# Designing an antibody Fv against a Trichomonas vaginalis thioredoxin-related protein

The target was a thioredoxin-related protein from Trichomonas vaginalis.

Target sequence: MNVAHPSVIKFNGSLKDLSSLIHSHDGLTVLDIDASWCPCCRRISKMLPIFAKEHPDVQIIRVDGDINPEIKTYFGVEHIPSLKFIKSNKHLDPIDTIVGVDIPLIKEKLLLHR

Starting Fv, with heavy (HC) and light (LC) chains each numbered sequentially: VH: QVQLVQSGAEVKKPGASVKVSCKASGYNVTERAYHWVRQAPGQGLEYMGWILMLKGLTNYAQKFQGRVTMTRDTSISTVYMEVRRLRSDDTAVYYCATLRNNRFVWGQGTLVTVSS VL: DIVMTQSPSSLSASVGDRVTITCRASQNIFELLHWYQHEPGKAPKLLIYAADKLAGGVTSRFSGSGSGTDFTLTISTLQPEDFATYYCLQLFTILYTFGGGTKVDIK

Predicted structure:
């Protein structure tokens, strides 16, 4: 895994605190709901710093779903990794979701939604 | 099931232009990128660039900068690729493609023949 | 632009042979490399995605390996339907790049 950049946030906390973090950012937030035991999750997590560098106006947040089950449940995550695309001017309803290791699609959706 | 249907074969003279269409049908086709790839006779696959249909954002491979233009019409879910100032070495089958589940869904291809 | 150097450009093999094809990227592309099989008159067929993952509906005699800059496609036991041209494709940068191709001919 590449050295993490400051713009990739490893979040632990309540759904309320997560909502506050998302809404404090003006623009697109990408929320990666994952788990430490998941090999597919690791392929994506090592790309997140690269995405943050390429898209400095996008906030990227990682949440371990096992440590933060309230968040995993709220977003209806059945399969990990699950990436939720959320705009600050919307409720916590994702405008898009990508499940699994589909890095080309993630890159395409970053361009679409940023 | 996404399908891409391209316009028919074209015969052009050197110096002319050609515009190939690619109509997408199926789920969520306007929120995706469409890629253009060509293959000249006896040659390998050559990546030309992409267009993001909804935004009209484009990016062209260096070889095609200045000669290729990609456009779209979202109302009919169609992307277009135009090559100007055609040369004989532009003779190729031109494909549009879009990514679904890590795999390209390809159009049927459009043969463009440039002959004097 | 990324350069993808694919080798060999062609090879002759017999049914039953083990075939190995390589691609080298001019920079680190992580695992963002696909392998395609292409026959003239047909659309390219995905064999391997993300360097080492077998595409759905593809026989397990195809396998992929590598990360970073060096990648390999292997056909363990060549079959008559495998005589085709094979391409790697990098998907790391904003513009994709095909390798030059490897034509596998019957010996």
């Amino acid at each position: 895994m590449n050295v993490a950049h400051p713009s990739v946030i490893k979040f632990n906390g309540s759904l309320k605190d997560l909502s506050s973090l998302i809404h404090s950012h003006d623009g697109l937030t990408v929320l990666d709901i994952d788990a430490s035991w998941c090999p597919c999750c690791r392929r994506i997590s090592k790309m997140l710093p690269i995405f943050a560098k390429e898209h400095p106006d996008v906030q990227i947040i990682r949440v371990d779903g096992d440590i933060n089950p309230e968040i995993k449940t709220y977003f209806g995550v059945e399969h990990i990794p699950s990436l939720k695309f959320i705009k600050s001017n919307k409720h916590l309803d994702p405008i898009d979701t990508i499940v699994g290791v589909d890095i080309p699609l993630i890159k395409e959706k970053l361009l679409l939604h940023r | 099931q996404v399908q891409l249907v391209q316009s028919g074969a074209e015969v052009k003279k050197p110096g002319a232009s050609v515009k190939v269409s690619c109509k997408a049908s199926g789920y969520n086709v306007t929120e995706r990128a469409y890629h253009w790839v060509r293959q000249a006779p006896g040659q390998g696959l050559e990546y030309m660039g992409w267009i993001l249909m909804l935004k009209g954002l484009t990016n062209y491979a260096q070889k095609f900068q200045g000669r290729v233009t990609m456009t779209r019409d979202t109302s009919i879910s169609t992307v277009y690729m135009e090559v100007r100032r055609l040369r004989s070495d532009d003779t190729a089958v031109y494909y549009c493609a879009t990514l679904r589940n890590n795999r390209f869904v390809w159009g049927q291809g459009t043969l463009v023949t440039v002959s004097s | 632009d990324i350069v993808m150097t694919q080798s060999p450009s062609s090879l002759s093999a017999s049914v039953g042979d083990r075939v190995t094809i390589t691609c080298r990227a001019s920079q680190n592309i992580f695992e963002l490399l696909h392998w395609y099989q292409h026959e003239p008159g047909k659309a390219p067929k995905l064999l391997i995605y993300a360097a080492d993952k077998l595409a759905g509906g593809v026989t397990s005699r195809f396998s992929g390996s590598g990360s970073g800059t060096d990648f390999t496609l292997t056909i363990s036991t060549l079959q008559p339907e495998d005589f085709a041209t094979y391409y790697c494709l990098q998907l790391f940068t904003i513009l994709y790049t095909f390798g030059g191709g490897t034509k596998v001919d019957i010996k």

Every structure and effect described here was computed, and none was confirmed by experiment.

## CDR-H2 and CDR-L2

The first design put histidine in place of HC Leu52, in CDR-H2, and was predicted to bind far more weakly than the starting Fv. The leucine had packed against the target's Leu111 and Leu112, whereas the variant had no reliable binding pose. A flat, polar ring was probably a poor partner for those two aliphatic side chains.

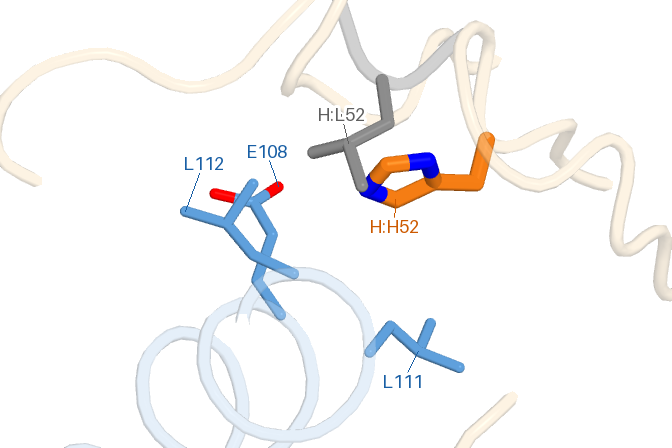
Histidine in place of HC Leu52 near target Glu108, Leu111 and Leu112, with the old side chain gray, the new one orange and target residues blue. Here and below, any dashes link polar atoms that lie close in one sampled model; the discussion ignores those that don't recur across predictions.

Tyrosine in place of LC Asp52, in CDR-L2, had a strongly negative predicted effect. The aspartate had formed a salt bridge with the target's Arg43, and with tyrosine the complex could not be modelled with confidence. Trading a compact counter-charge for a bulky neutral ring was the likely cause.

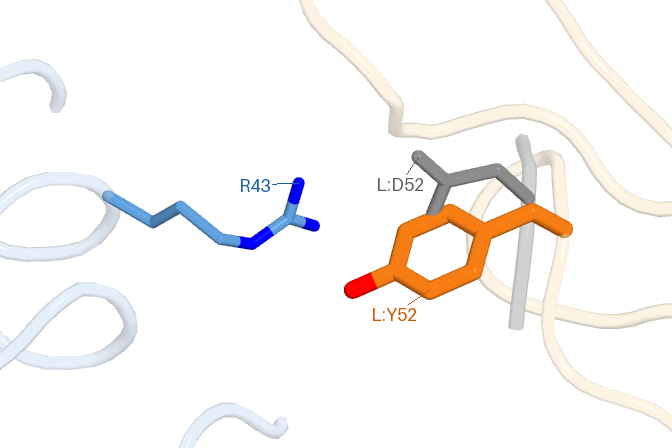
Tyrosine in place of LC Asp52, beside target Arg43.

## CDR-H1

Leucine in place of HC Glu31 was predicted to destabilize the complex severely. The glutamate had packed on the target's Leu112 while lying close to the like charge of target Asp96. Leucine might have been expected to keep the packing and relieve the repulsion, yet no dependable pose emerged. The contacts did not explain this result.

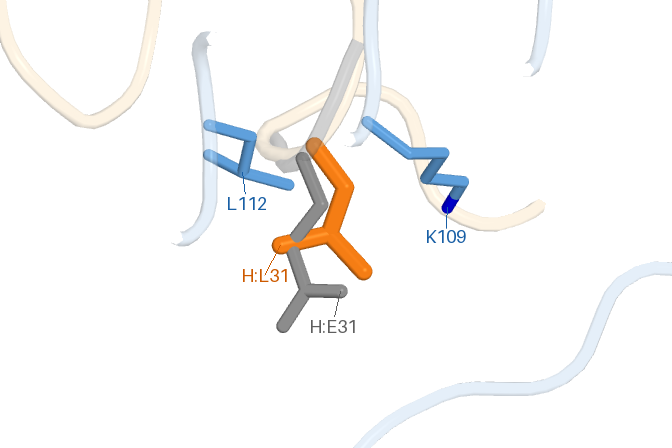
Leucine in place of HC Glu31, with target Lys109 and Leu112.

With lysine in place of HC Asn28, predicted binding was essentially unchanged. The asparagine had only grazed the target's Lys109, and the lysine only grazed target Ile95.

Elsewhere, HC His35 gained a hydrogen bond to target Glu108, while HC Arg32 lost its salt bridge and HC Ala33 its backbone hydrogen bond to that residue. HC Leu99 picked up packing on target Pro104, and HC Asn102 swapped a hydrogen bond to target Val101 for one to Asp102. These shifts apparently balanced out, and the starting Fv remained the best design so far.

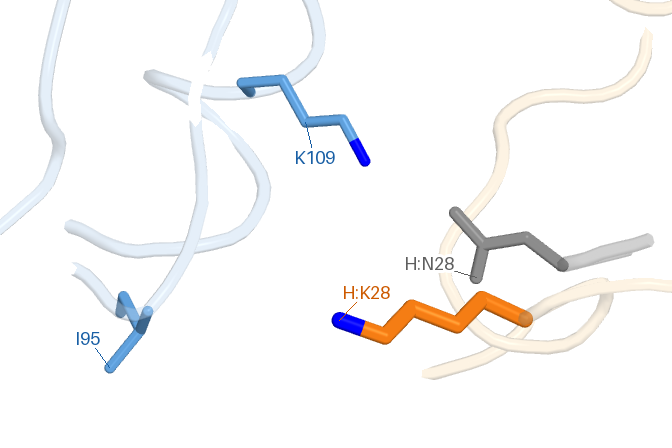
Lysine in place of HC Asn28, with target Ile95 and Lys109.

## CDR-L1 and CDR-L3

A design with valine in place of LC Leu32, in CDR-L1, was predicted to bind more tightly. Leucine had packed on the target's Met47 and Ile103, while valine packed on Ile103 and Pro104. The shorter hydrophobic side chain may have let the loop sit more comfortably against that helix.

The gain came despite the loss of the HC Arg32 salt bridge to target Glu108, the HC Asn102 hydrogen bond to the backbone of target Val101, and LC Phe30 packing on target Lys46. This became the best design so far, and the valine was carried forward.

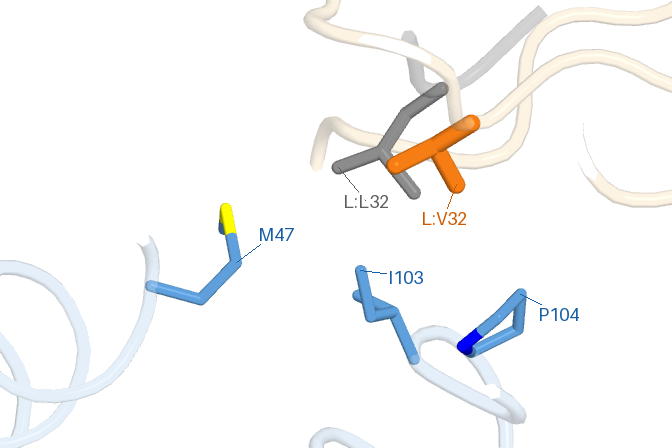
Valine in place of LC Leu32, with target Met47, Ile103 and Pro104.

For aspartate in place of the neighboring LC Glu31, the predicted effect was negative and large. Glutamate had packed on the target's Arg43 while reaching target Lys46 for a salt bridge. Aspartate, one methylene shorter, kept the packing but paired with Arg43 instead.

LC Asp52 and the backbone of LC Ala50 both lost their bonds to that arginine, and LC Lys53 came off target Val101. New packing of LC Phe92 on target Ile50 did not compensate. The shorter acid seemed to compete for an arginine that already had partners, leaving target Lys46 without its salt bridge.

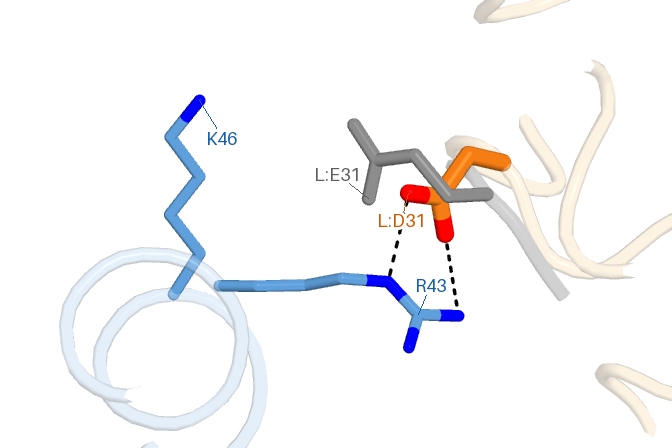
Aspartate in place of LC Glu31, with target Arg43 and Lys46.

Threonine in place of LC Leu91, in CDR-L3, was predicted to weaken binding greatly. The leucine had rested on the target's Pro104, and the variant could not be placed confidently. Smaller and partly polar, threonine probably covered the nonpolar proline ring too poorly.

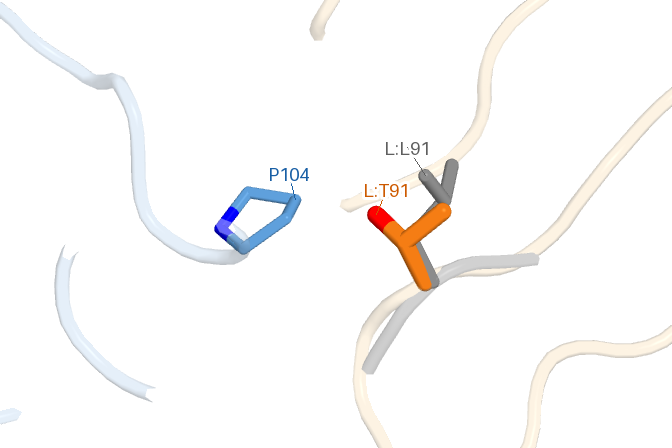
Threonine in place of LC Leu91, overlaid on the earlier design's pose beside target Pro104.

## CDR-H3 and CDR-H1

Tyrosine in place of HC Asn102, in CDR-H3, had a neutral predicted effect. Both side chains packed on the target's Asp102, and tyrosine added a hydrogen bond to the backbone of target Val99. An exposed hydrogen bond often does little more than replace one to water, which may be why it brought no gain. Asparagine stayed.

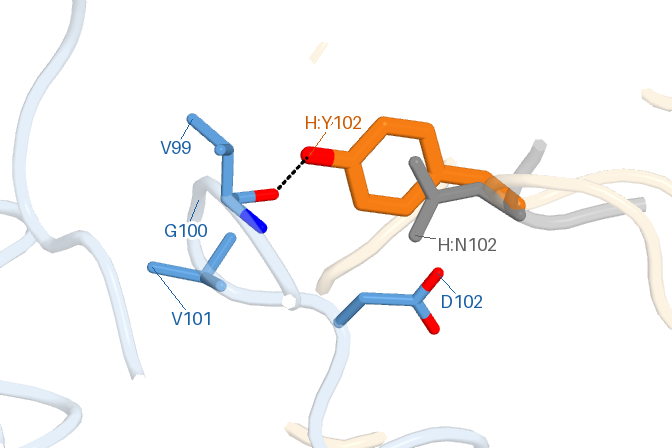
Tyrosine in place of HC Asn102, with target Val99, Gly100, Val101 and Asp102.

Putting histidine in place of HC Ala33, in CDR-H1, was predicted to be highly destabilizing. Alanine had packed against the target's Glu108 and hydrogen-bonded to it through its own backbone. No trustworthy pose was found with histidine. Such a close backbone approach probably left room for a methyl group but not a ring.

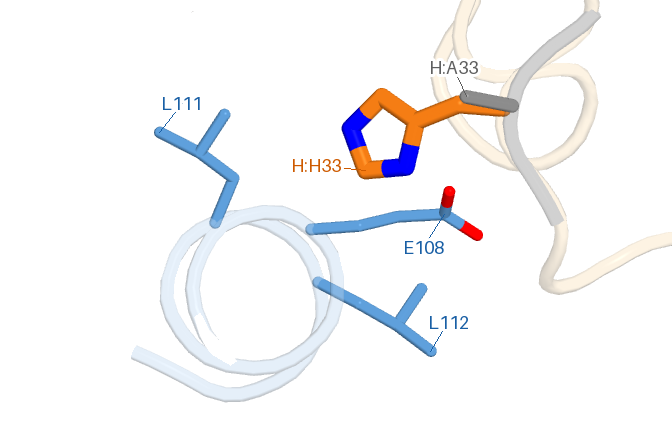
Histidine in place of HC Ala33, superimposed on the earlier design's pose with target Glu108, Leu111 and Leu112.

## The Met47 and Arg43 patches

The design carrying isoleucine in place of LC Phe30, in CDR-L1, was predicted to bind more weakly than the best design so far. Phenylalanine had packed on the target's Met47 and Ile50, while isoleucine merely brushed those two and Lys46. LC Glu31 also lost its packing on target Arg43.

LC Leu91 and LC Thr93 gained backbone hydrogen bonds to target Lys107, and LC Phe92 gained packing on target Ile50, but this was not enough. The patch appeared to need the reach and breadth of the ring as well as its hydrophobicity.

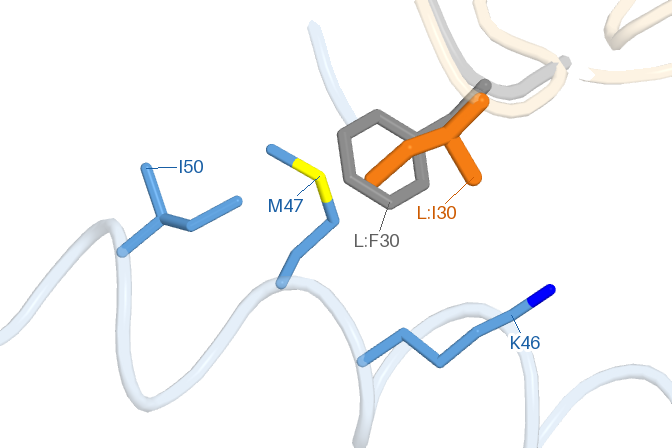
Isoleucine in place of LC Phe30, with target Lys46, Met47 and Ile50.

Phenylalanine in place of LC Asp52 had a negative predicted effect. The ring packed on the target's Arg43 where aspartate had made a salt bridge. The LC Ala50 backbone bond to that arginine disappeared, as did LC Lys53 packing on target Val101. Aromatic rings can stack on arginine, but this result and the earlier tyrosine both suggested that charge pairing served better here.

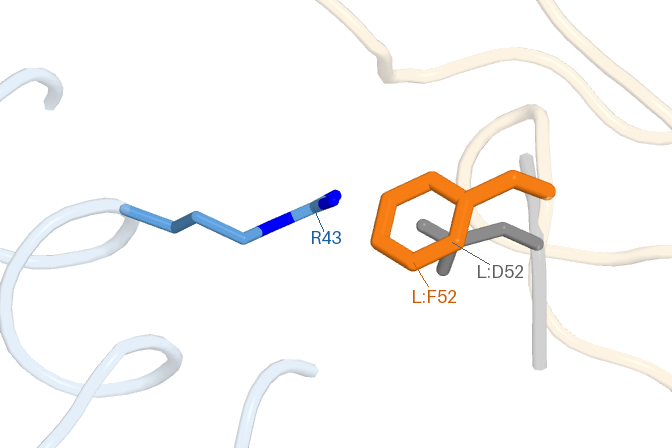
Phenylalanine in place of LC Asp52, beside target Arg43.

## The heavy-chain loops and CDR-L3

Valine in place of HC Leu54, in CDR-H2, left predicted binding about where it was. Leucine had packed on the target's Leu112, which valine scarcely reached, and HC Glu31 no longer lay near target Asp96. Either the packing mattered little or reduced repulsion offset its loss. The leucine was retained.

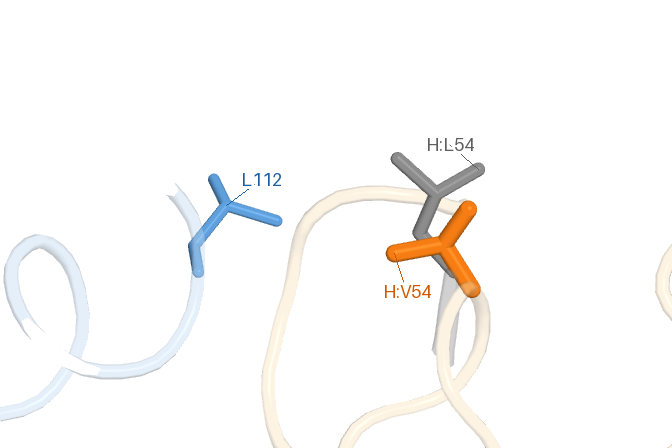
Valine in place of HC Leu54, beside target Leu112.

Glutamate in place of the adjacent HC Lys55 was predicted to destabilize the complex sharply. Lysine had packed on the target's Leu112 and hydrogen-bonded to the backbone of target Leu111 and Leu112, at the end of a helix. The variant yielded no credible pose. Backbone carbonyls at a helix's C-terminal end favor a positively charged donor, and a carboxylate probably could not fill that role.

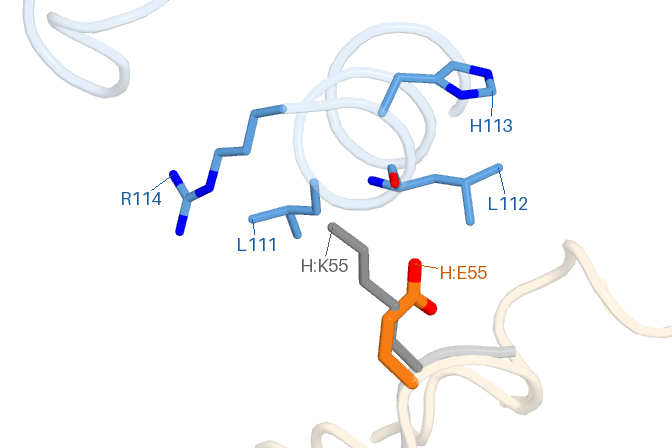
Glutamate in place of HC Lys55, laid over the earlier design's pose with target Leu111, Leu112, His113 and Arg114.

With threonine in place of HC Asn101, in CDR-H3, the Fv was predicted to bind more tightly. Asparagine had made no consistent contact, and threonine only lightly touched the target's Asp102 and Leu105. Such faint contacts hardly explained the gain, although the branched side chain may have helped shape the loop. This became the best design so far, carrying both LC Val32 and HC Thr101.

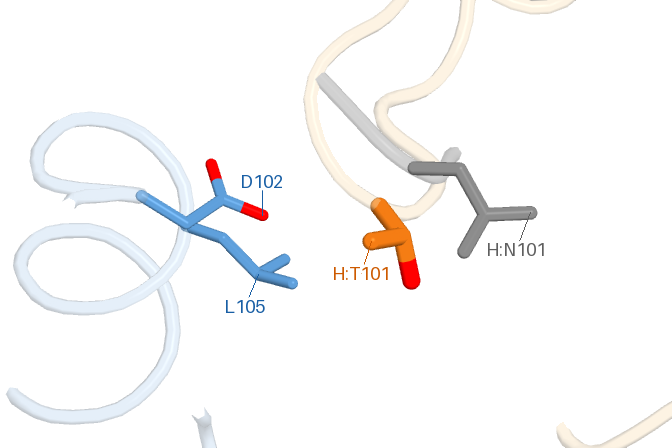
Threonine in place of HC Asn101, with target Asp102 and Leu105.

Methionine in place of HC Lys55 had a large negative predicted effect. In the best design so far, the lysine packed on target Leu112 and bonded to the backbone of target Leu111, Leu112 and Arg114. With methionine, the binding mode became uncertain. Methionine offers similar length without a negative charge, so the feature missing from both it and glutamate was most likely the positively charged hydrogen-bond donor.

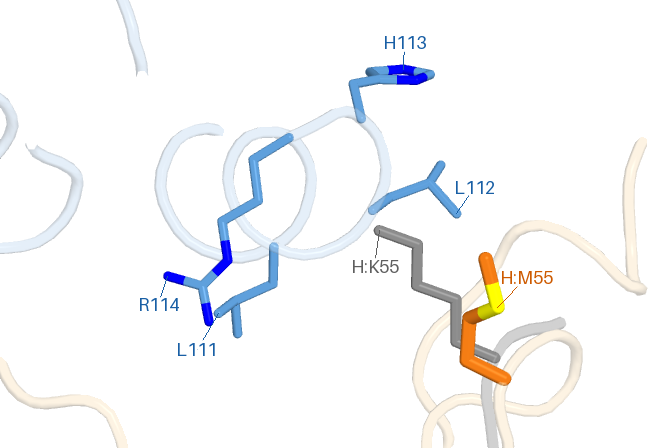
Methionine in place of HC Lys55, set on the earlier design's pose with target Leu111, Leu112, His113 and Arg114.

Leucine in place of LC Ile94, in CDR-L3, made no appreciable difference to predicted binding. Isoleucine had lacked a stable contact, whereas leucine packed on the target's Leu111. HC Trp50 and HC Leu52 already packed on that residue, so another partner may have added little. The change was not kept.

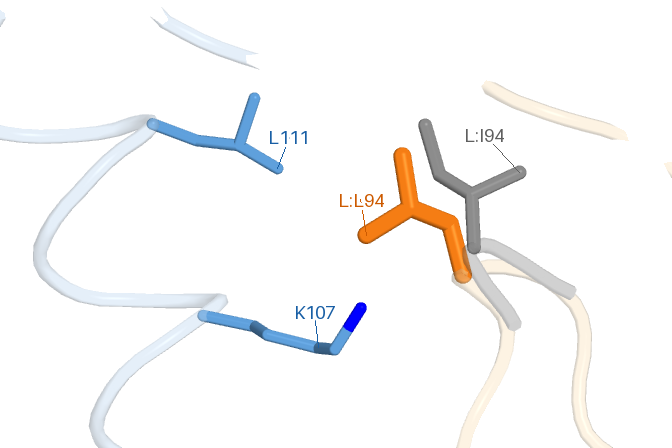
Leucine in place of LC Ile94, with target Lys107 and Leu111.

## What this target wants from a binder

The best design overall had valine in place of LC Leu32 and threonine in place of HC Asn101. It was predicted to bind more tightly than the starting Fv, with a confidently modelled interface.

Final sequence: VH: QVQLVQSGAEVKKPGASVKVSCKASGYNVTERAYHWVRQAPGQGLEYMGWILMLKGLTNYAQKFQGRVTMTRDTSISTVYMEVRRLRSDDTAVYYCATLRTNRFVWGQGTLVTVSS VL: DIVMTQSPSSLSASVGDRVTITCRASQNIFEVLHWYQHEPGKAPKLLIYAADKLAGGVTSRFSGSGSGTDFTLTISTLQPEDFATYYCLQLFTILYTFGGGTKVDIK

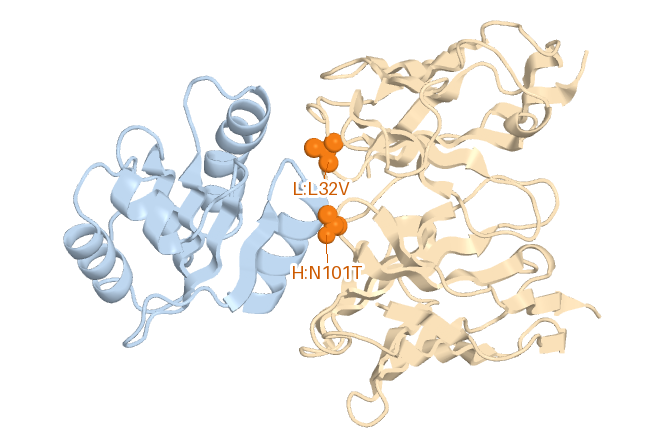
The whole final complex, with the target pale blue, the binder pale orange and the side chains that differ from the start as orange spheres.

Around the target's Glu108, Leu111 and Leu112, the predictions favored a small residue at HC 33, leucine at HC 52 and lysine at HC 55 to cap the helix. They also favored glutamate over leucine at HC 31, for unclear reasons.

On the target's nonpolar surface, they favored an aromatic ring at LC 30 against Met47 and Ile50, a compact valine at LC 32 against Ile103 and Pro104, and leucine at LC 91 over Pro104. Threonine was preferred at HC 101 despite little contact. The basic patch was best served by two acids, aspartate at LC 52 for target Arg43 and the longer glutamate at LC 31 for target Lys46.

HC 28, HC 54, HC 102 and LC 94 each tolerated the one change tried, and extra contacts there brought no predicted gain. The predictions argued against removing the helix-capping charge, replacing or shortening the light-chain acids, crowding target Glu108, and putting smaller or more polar side chains at HC 52, LC 30 or LC 91.